# Fitting a minibinder to ATP synthase subunit delta

An arginine stood out among the leucines and methionine of one target helix, offering both a positive charge and a long aliphatic stem. The target was ATP synthase subunit delta from Acidihalobacter, and the binder was a 63-residue miniprotein. All structures here were modelled, so every effect on binding is a prediction and not a measurement.

Target sequence: MSEQVTLARPYARAAFELAQAENAIERWKSAVETLAALSVMPDVQAVIGDPRLPPMVQAQILIDAGGDAFDTEASNLVRVLAENRRLDVAPEIAAHFEAMADAAAGTVEAEAVSAYPLDEAQRKQLVEALKRRLGKNVNLQTREDPELLGGVVVRAGDLVIDGSLKGRLGQMARAMSR

Starting binder: MSKLEKTFEIIKSYFYEKYYSPEYKEFKKENPELAEKLEKAIKEGDKEEANKSFINFKIHNMQ

In silico complex, binder last:
């Protein structure tokens, strides 16, 4: 586990607990995502990395750049991160926050096995199809299996959705053996 | 016959069985470009594209 991931977790937990208590998960999600997006911009990285800028100046620059994404509480998070020199872990904070929000919404872990690589459009469509079917958010991992004849097989917990060609192959083999 | 050729014949057989099915009609209605891509790949014998495009129909049926 990287040091950045470990350092980010307490901040993400604090933000998530506030979000949950105030029924404001989507507002906080927007805030932590905006902070993460700002933190990777070259102009912002120059601000974060400048030892001549006091932390409160760095914080105010980011708060101003984020505009409406940062209410009072989110702005306080930015200030705390600046004071602790943790602005650089903002992407990890957003990732932890999203994982906590997914868990609260009842997210399902799924694996799709296919004979050919799924492209990004297909992966996205599969996630959306599973979401509609299961009524929950889905974290999808994909794996290629060249032994799979064709199509795709999805496993989500005890659920198996077999979209493969395996049954058709058996039907053809029986027909050929007669 | 190679695995790719055998798979293509199975996909083709399955496609002709399902072409007039409600499942395929709904897939084509909602995804006309993906359906056209699959139909073209089968008609032209493009075995790799038929395999890849066939997955789109199966994904649609999972929702």
């Amino acid at each position: 586990m990287s040091e950045q991931v470990t350092l980010a977790r307490p901040y993400a937990r604090a933000a998530f607990e506030l979000a949950q208590a105030e029924n404001a998960i989507e507002r906080w999600k927007s805030a932590v995502e905006t902070l993460a997006a700002l933190s990777v911009m070259p102009d912002v990285q120059a601000v974060i990395g400048d030892p001549r800028l006091p932390p409160m100046v760095q914080a105010q620059i980011l708060i101003d750049a984020g505009g409406d994404a940062f209410d009072t509480e989110a702005s306080n998070l930015v200030r705390v991160l600046a004071e602790n020199r943790r602005l650089d872990v903002a992407p990890e904070i957003a990732a932890h926050f999203e994982a906590m929000a997914d868990a609260a919404a009842g997210t399902v872990e799924a694996e799709a096995v296919s004979a050919y690589p799924l492209d990004e459009a297909q992966r996205k469509q599969l996630v959306e199809a599973l979401k509609r079917r299961l009524g929950k958010n889905v974290n999808l991992q994909t794996r290629e299996d060249p032994e799979l004849l064709g199509g795709v097989v999805v496993r989500a917990g005890d659920l198996v959705i077999d979209g493969s060609l395996k049954g058709r192959l058996g039907q053809m083999a029986r027909a050929m053996s007669r | 016959m190679s695995k790719l050729e055998k798979t293509f014949e199975i996909i083709k057989s399955y496609f002709y069985e399902k072409y007039y099915s409600p499942e395929y009609k709904e897939f084509k209605k909602e995804n006309p470009e993906l359906a056209e891509k699959l139909e073209k790949a089968i008609k032209e014998g493009d075995k790799e594209e038929a395999n890849k495009s066939f997955i789109n129909f199966k994904i649609h049926n999972m929702q």

The binder's helix 1 ran past the target's Leu149 loop and the helix bearing that arginine, Arg168. Its helix 4 reached from the target's Tyr116 toward Arg133. Each trial mutated the best binder so far, called the baseline, and was compared with it.

## The two contact helices

Trial 1 introduced Ser13Gly/Ile59Lys, and the modelled interaction became much weaker, with no reliable bound arrangement. Ser13 had hydrogen-bonded to the target's Arg168, while Ile59 had rested against its Gln122, Gln125 and Leu126. Glycine removes a hydroxyl and tends to destabilize helices, and lysine brings charge to a partly nonpolar surface. Either could have been responsible.

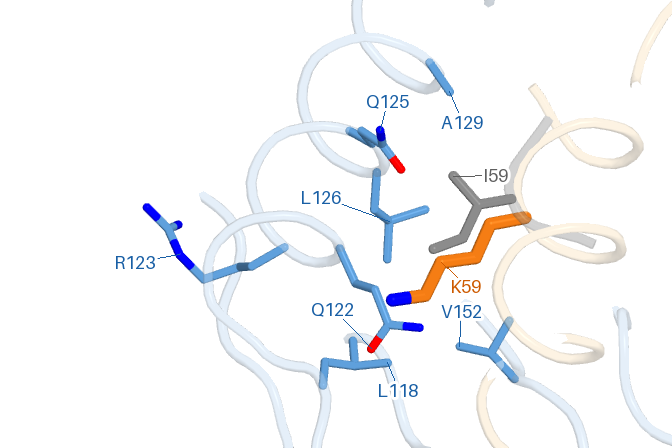
Ile59Lys near the target's Gln122, Gln125 and Leu126, with the variant laid onto the earlier pose, the old side chain gray, the new one orange and target residues blue. Dashes in these pictures mark polar contacts in a single prediction; some don't hold up in repeat predictions, and the text doesn't count them.

In trial 2, Ile10Leu/Glu48Asn was predicted to be helpful and became the baseline. Ile10 had touched the target's Leu165, Arg168, Leu169 and Met172; leucine kept Arg168 and Leu169 and reached Leu149. Asn48 lay against the target's Tyr116, whereas glutamate had found no lasting partner. Elsewhere, the binder's Tyr14 met Leu165, its Phe54 met Gly151, and its Lys52 formed a salt bridge with Asp119. Both helices may have settled more snugly, but neither mutation could be credited alone.

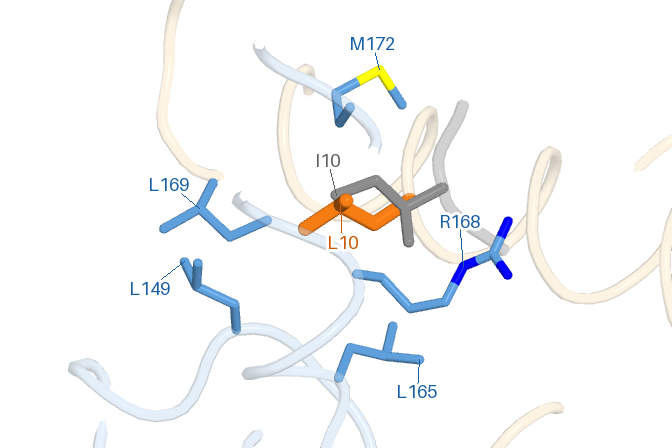
Ile10Leu among the target's Leu149, Leu165, Arg168, Leu169 and Met172.

Ile59Val, in trial 3, greatly weakened the modelled interaction and left the binder's placement uncertain. Valine keeps isoleucine's branching but is one carbon shorter. That carbon was probably needed to fill the space against the target's Gln122, Gln125 and Leu126.

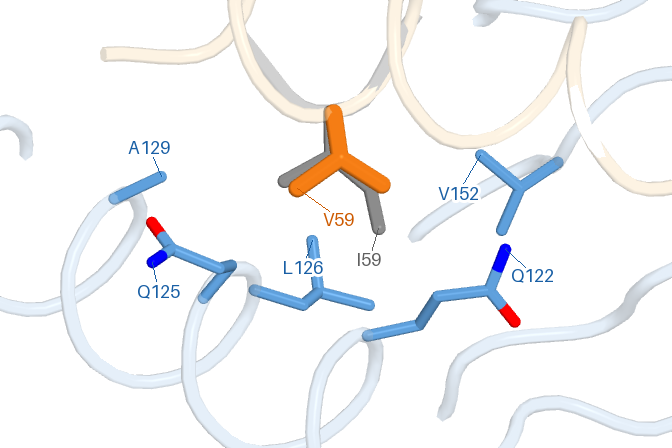
Ile59Val beside the target's Gln122, Gln125 and Leu126.

Trial 4 combined Ile55Leu/Met62Leu and was predicted to be very harmful, yielding no dependable complex. Ile55 had nestled against the target's Tyr116, Leu118 and Gly151, and Met62 had covered the strand residues Val152, Val154 and Ile161. Both positions stayed hydrophobic, which suggested that shape mattered at one or both.

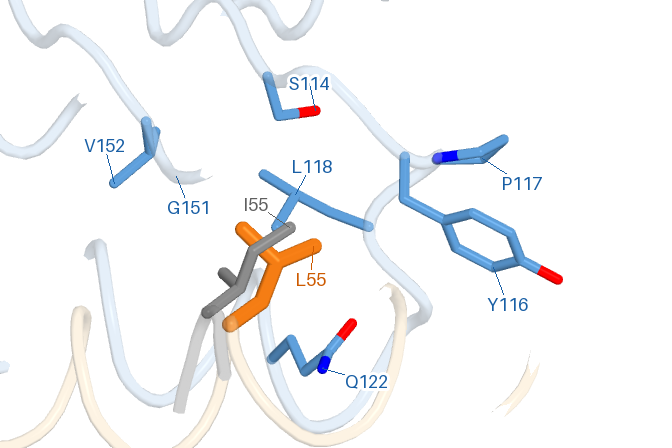
Ile55Leu near the target's Tyr116, Leu118 and Gly151.

## Helix 1 along the target's Leu149 loop

With Thr7Tyr/Glu17Gln in trial 5, the modelled interaction weakened sharply and no convincing docking emerged. Thr7 had only grazed the target's Leu149 and Gly150 in the baseline, and Glu17 had formed a salt bridge with Arg168. A bulky ring may have crowded the loop, and neutral glutamine could not supply the charge pairing. The two effects were not separated.

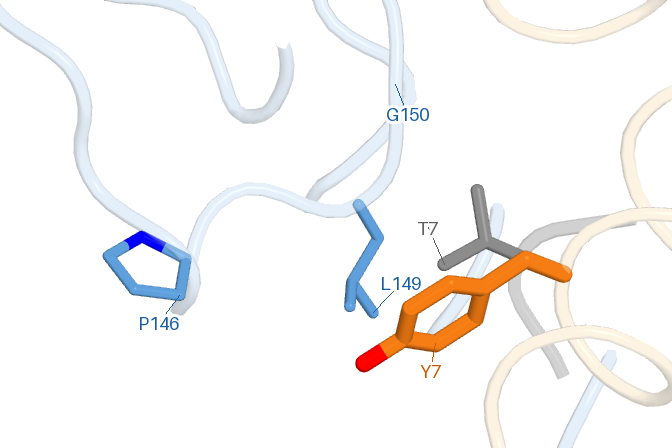
Thr7Tyr beside the target's Pro146, Leu149 and Gly150.

Trial 6 made Thr7Ser, which strengthened the modelled interaction and was carried forward. Serine sat against the target's Leu149 and hydrogen-bonded to its backbone, as threonine had bonded in the starting design. The binder's Phe54 gained contact with Gly150, although its Lys3 lost a hydrogen bond to the Pro146 backbone. Removing a methyl group plausibly let the hydroxyl approach the loop more easily.

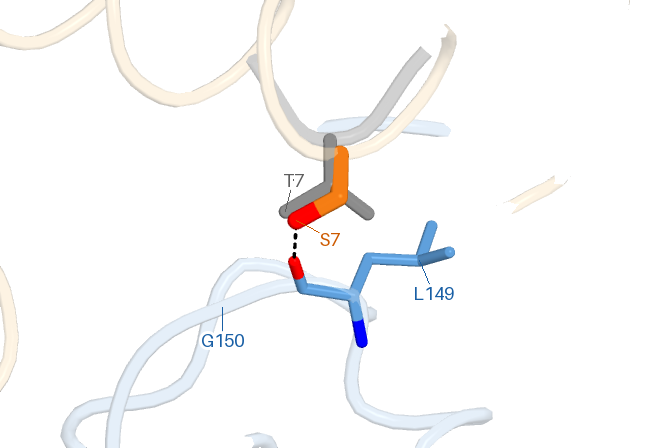
Thr7Ser next to the target's Leu149 and Gly150.

## Helix 4 beside the target's Tyr116

Ile55Met was predicted to be very harmful in trial 7. Methionine touched the same target residues as isoleucine, Tyr116, Leu118 and Gly151, while the binder's Phe54 lost Gly150. That small difference did not explain so large an effect. A flexible, unbranched chain may simply have filled the site less well than compact isoleucine.

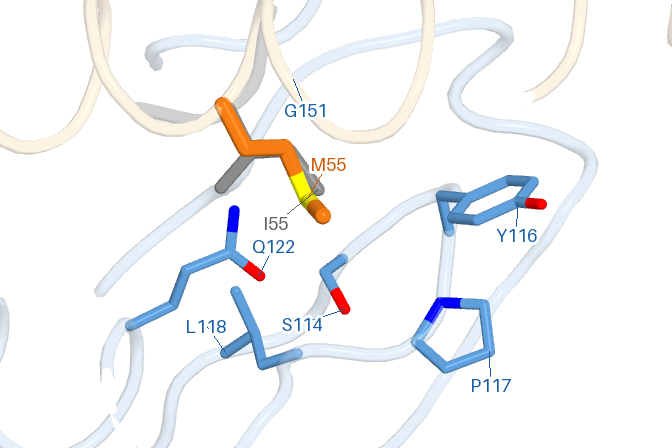
Ile55Met against the target's Tyr116, Leu118 and Gly151.

Trial 8 paired Ile55Tyr/Met62Glu, and the modelled interaction was far weaker. The binder moved to a different surface. Tyr55 now lay against the target's Ala14, Leu18, Asn76, Leu77 and Val80 and hydrogen-bonded to the Glu73 backbone, while Glu62 touched the target's Pro10. The original site probably could not accept the larger ring, a charge against its hydrophobic strands, or both.

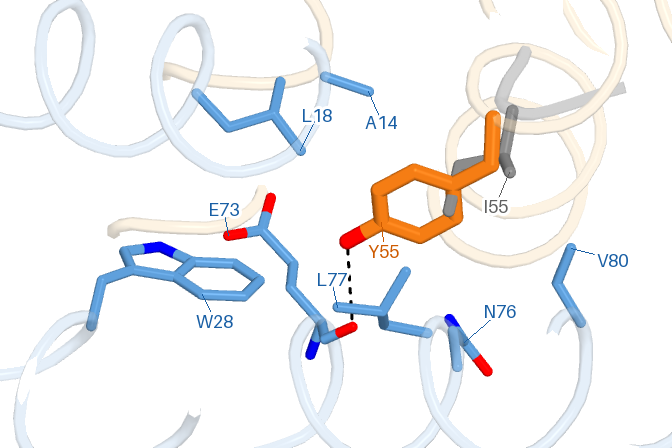
Ile55Tyr near the target's Ala14, Leu18, Glu73, Asn76, Leu77 and Val80, with the old binder laid onto the new pose.

In trial 9, Lys52Ile made the modelled interaction much weaker, and the binding mode could no longer be trusted. Lys52 had lain along the target's Tyr116, paired with Asp119 and hydrogen-bonded to Gln122 through its own backbone. Isoleucine retained nonpolar character but lacked the reach and positive charge that this spot seemed to need.

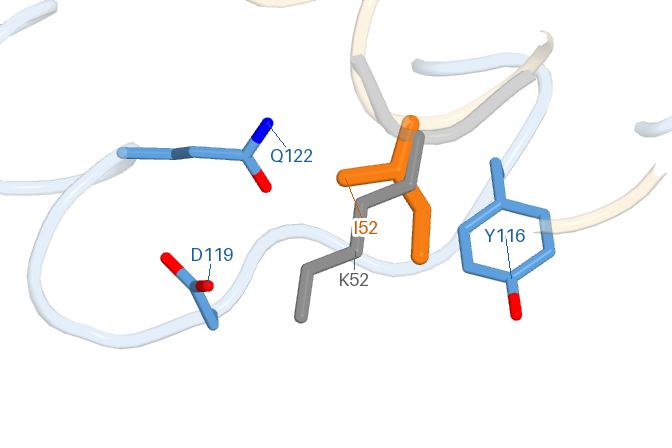
Lys52Ile near the target's Tyr116, Asp119 and Gln122, with the variant laid onto the earlier pose.

## From the target's Arg168 to its Pro146

Trial 10 tested Ser7Leu, which was predicted to do substantial harm. Leucine still touched the target's Leu149 but could not hydrogen-bond to its backbone. The binder also lost the salt bridge from its Lys3 to Glu147, and the contacts of its Ile11 with Leu165 and its Phe54 with Gly150. Such scattered losses suggested that extra bulk had nudged the binder out of place.

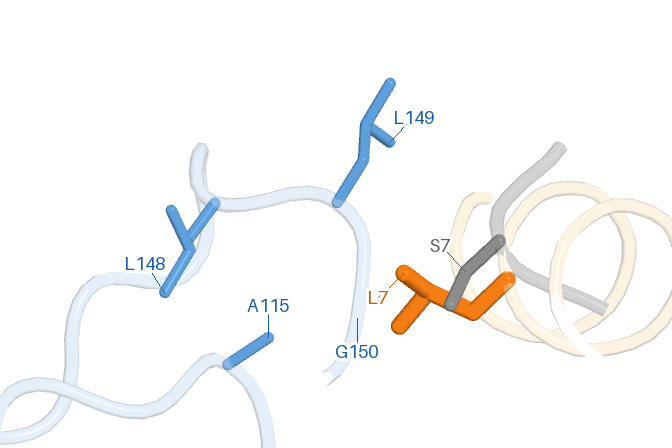
Ser7Leu beside the target's Leu148, Leu149 and Gly150.

The modelled interaction also weakened greatly with Glu17Val in trial 11. Valine made no persistent target contact, so the salt bridge to Arg168 vanished, and the binder's Leu10 lost Met172. The charge pair had probably helped hold helix 1 in position, and its loss may have contributed in trial 5 too.

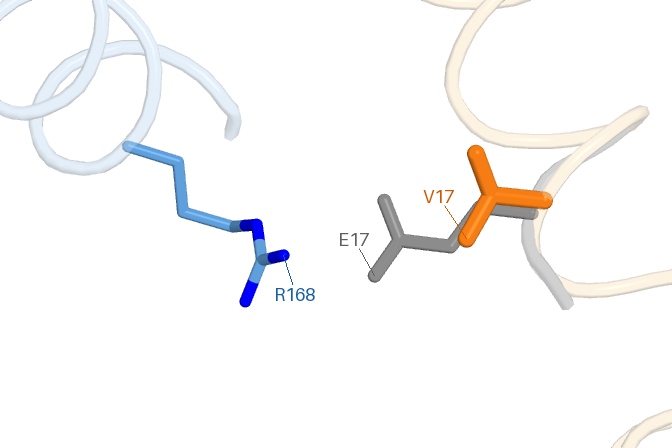
Glu17Val opposite the target's Arg168.

Asn51Gln, in trial 12, was predicted to be harmless but brought no clear gain, so the baseline kept asparagine. The longer amide preserved the contact with the target's Tyr116 and added a hydrogen bond to the Leu149 backbone. That bond may only have repaid the cost of ordering a more flexible side chain and stripping away its water.

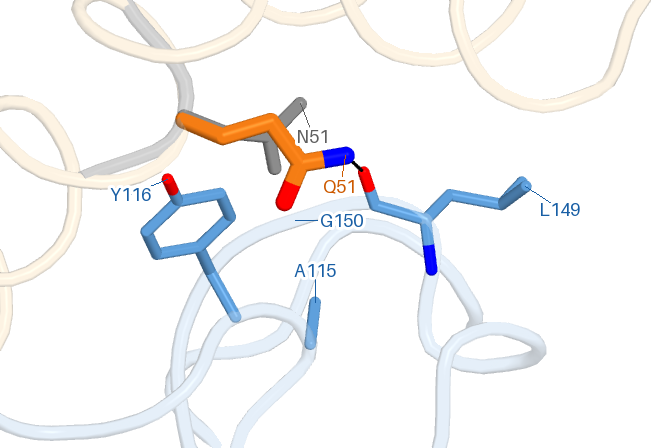
Asn51Gln between the target's Tyr116 and Leu149.

Trial 13 introduced Leu10Phe and left the modelled interaction far weaker. Phenylalanine kept leucine's contacts with the target's Leu149 and Leu169 but lost Met172, while the binder's Asn56 gained packing against Gln122. A broad, rigid ring apparently fitted this hydrophobic patch less well than a branched aliphatic chain.

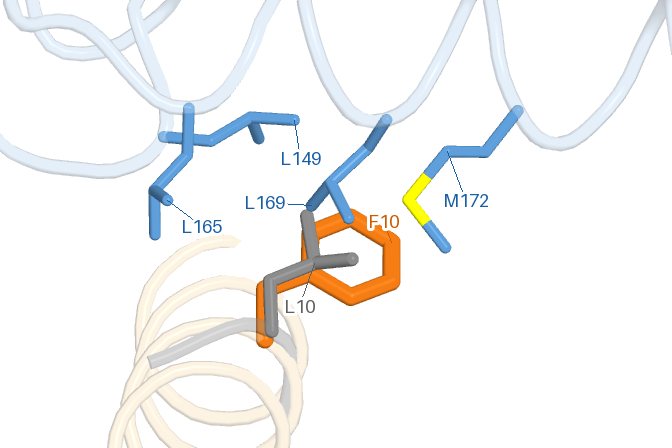
Leu10Phe among the target's Leu149, Leu165, Leu169 and Met172.

In trial 14, Lys3Leu/Ile55Tyr was predicted to be very harmful and gave no credible bound structure. Lys3 had rested on the target's Pro146 and formed a salt bridge with Glu147. Ile55 had occupied the site by Tyr116, Leu118 and Gly151. The earlier results at position 55 made tyrosine the likelier cause, though this pair alone could not establish it.

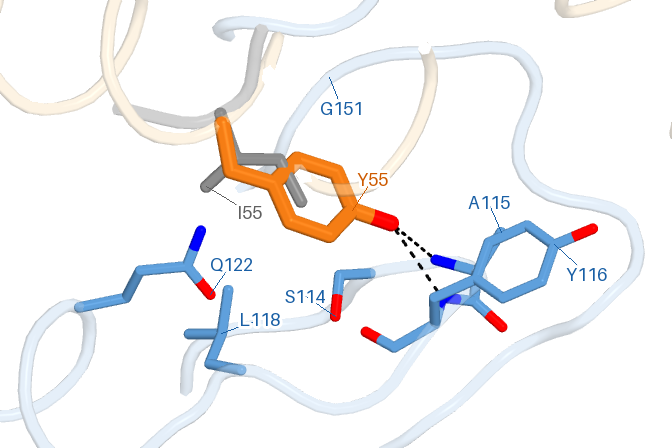
Ile55Tyr near the target's Tyr116, Leu118 and Gly151.

Trial 15 made Lys3Leu alone; the modelled interaction grew stronger, and the variant became the baseline. Leucine gave up the salt bridge but lay against the target's Pro146, Glu147 and Leu149, and the binder's Asn56 gained packing against Gln122. Covering this loop with a nonpolar group was evidently worth more than the charge pair. The result also pointed to Ile55Tyr as the problem in trial 14.

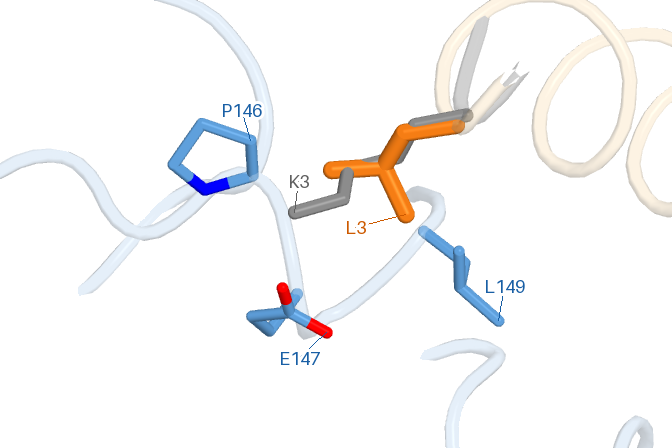
Lys3Leu against the target's Pro146, Glu147 and Leu149.

## The whole interface

The best design carried Lys3Leu/Thr7Ser/Ile10Leu/Glu48Asn. Its interface was modelled with confidence, and its predicted interaction was much stronger than that of the starting binder.

Final binder: MSLLEKSFELIKSYFYEKYYSPEYKEFKKENPELAEKLEKAIKEGDKNEANKSFINFKIHNMQ

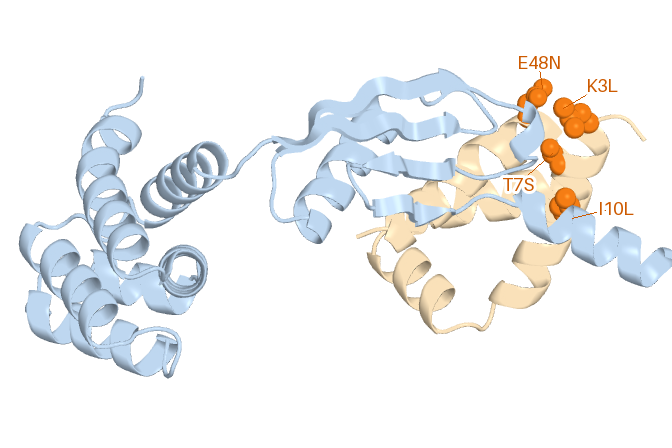
The final complex, with the target pale blue, the binder pale orange and side chains that differ from the start shown as orange spheres.

On binder helix 1, the predictions favored leucine at position 3 over the target's Pro146 and Leu149, and a small hydroxyl at 7 for the Leu149 backbone. They also favored leucine at 10 against Leu169 and Met172, and glutamate at 17 opposite Arg168.

On binder helix 4, they favored lysine at 52 beside the target's Tyr116 and Asp119, isoleucine at 55 against Leu118 and Gly151, and isoleucine at 59 against Leu126. Either amide served at 51. Asn48 on the target's Tyr116 and Met62 on its hydrophobic strands belonged to the best design, but neither position was tested alone.

The predictions argued against bulk at binder position 7, aromatic rings at 10 and 55, methionine at 55, a shorter chain at 59, and nonpolar replacements for the charges at 17 and 52. Above all, they favored a close match of shape, since even a swap between similar hydrophobic residues could be costly.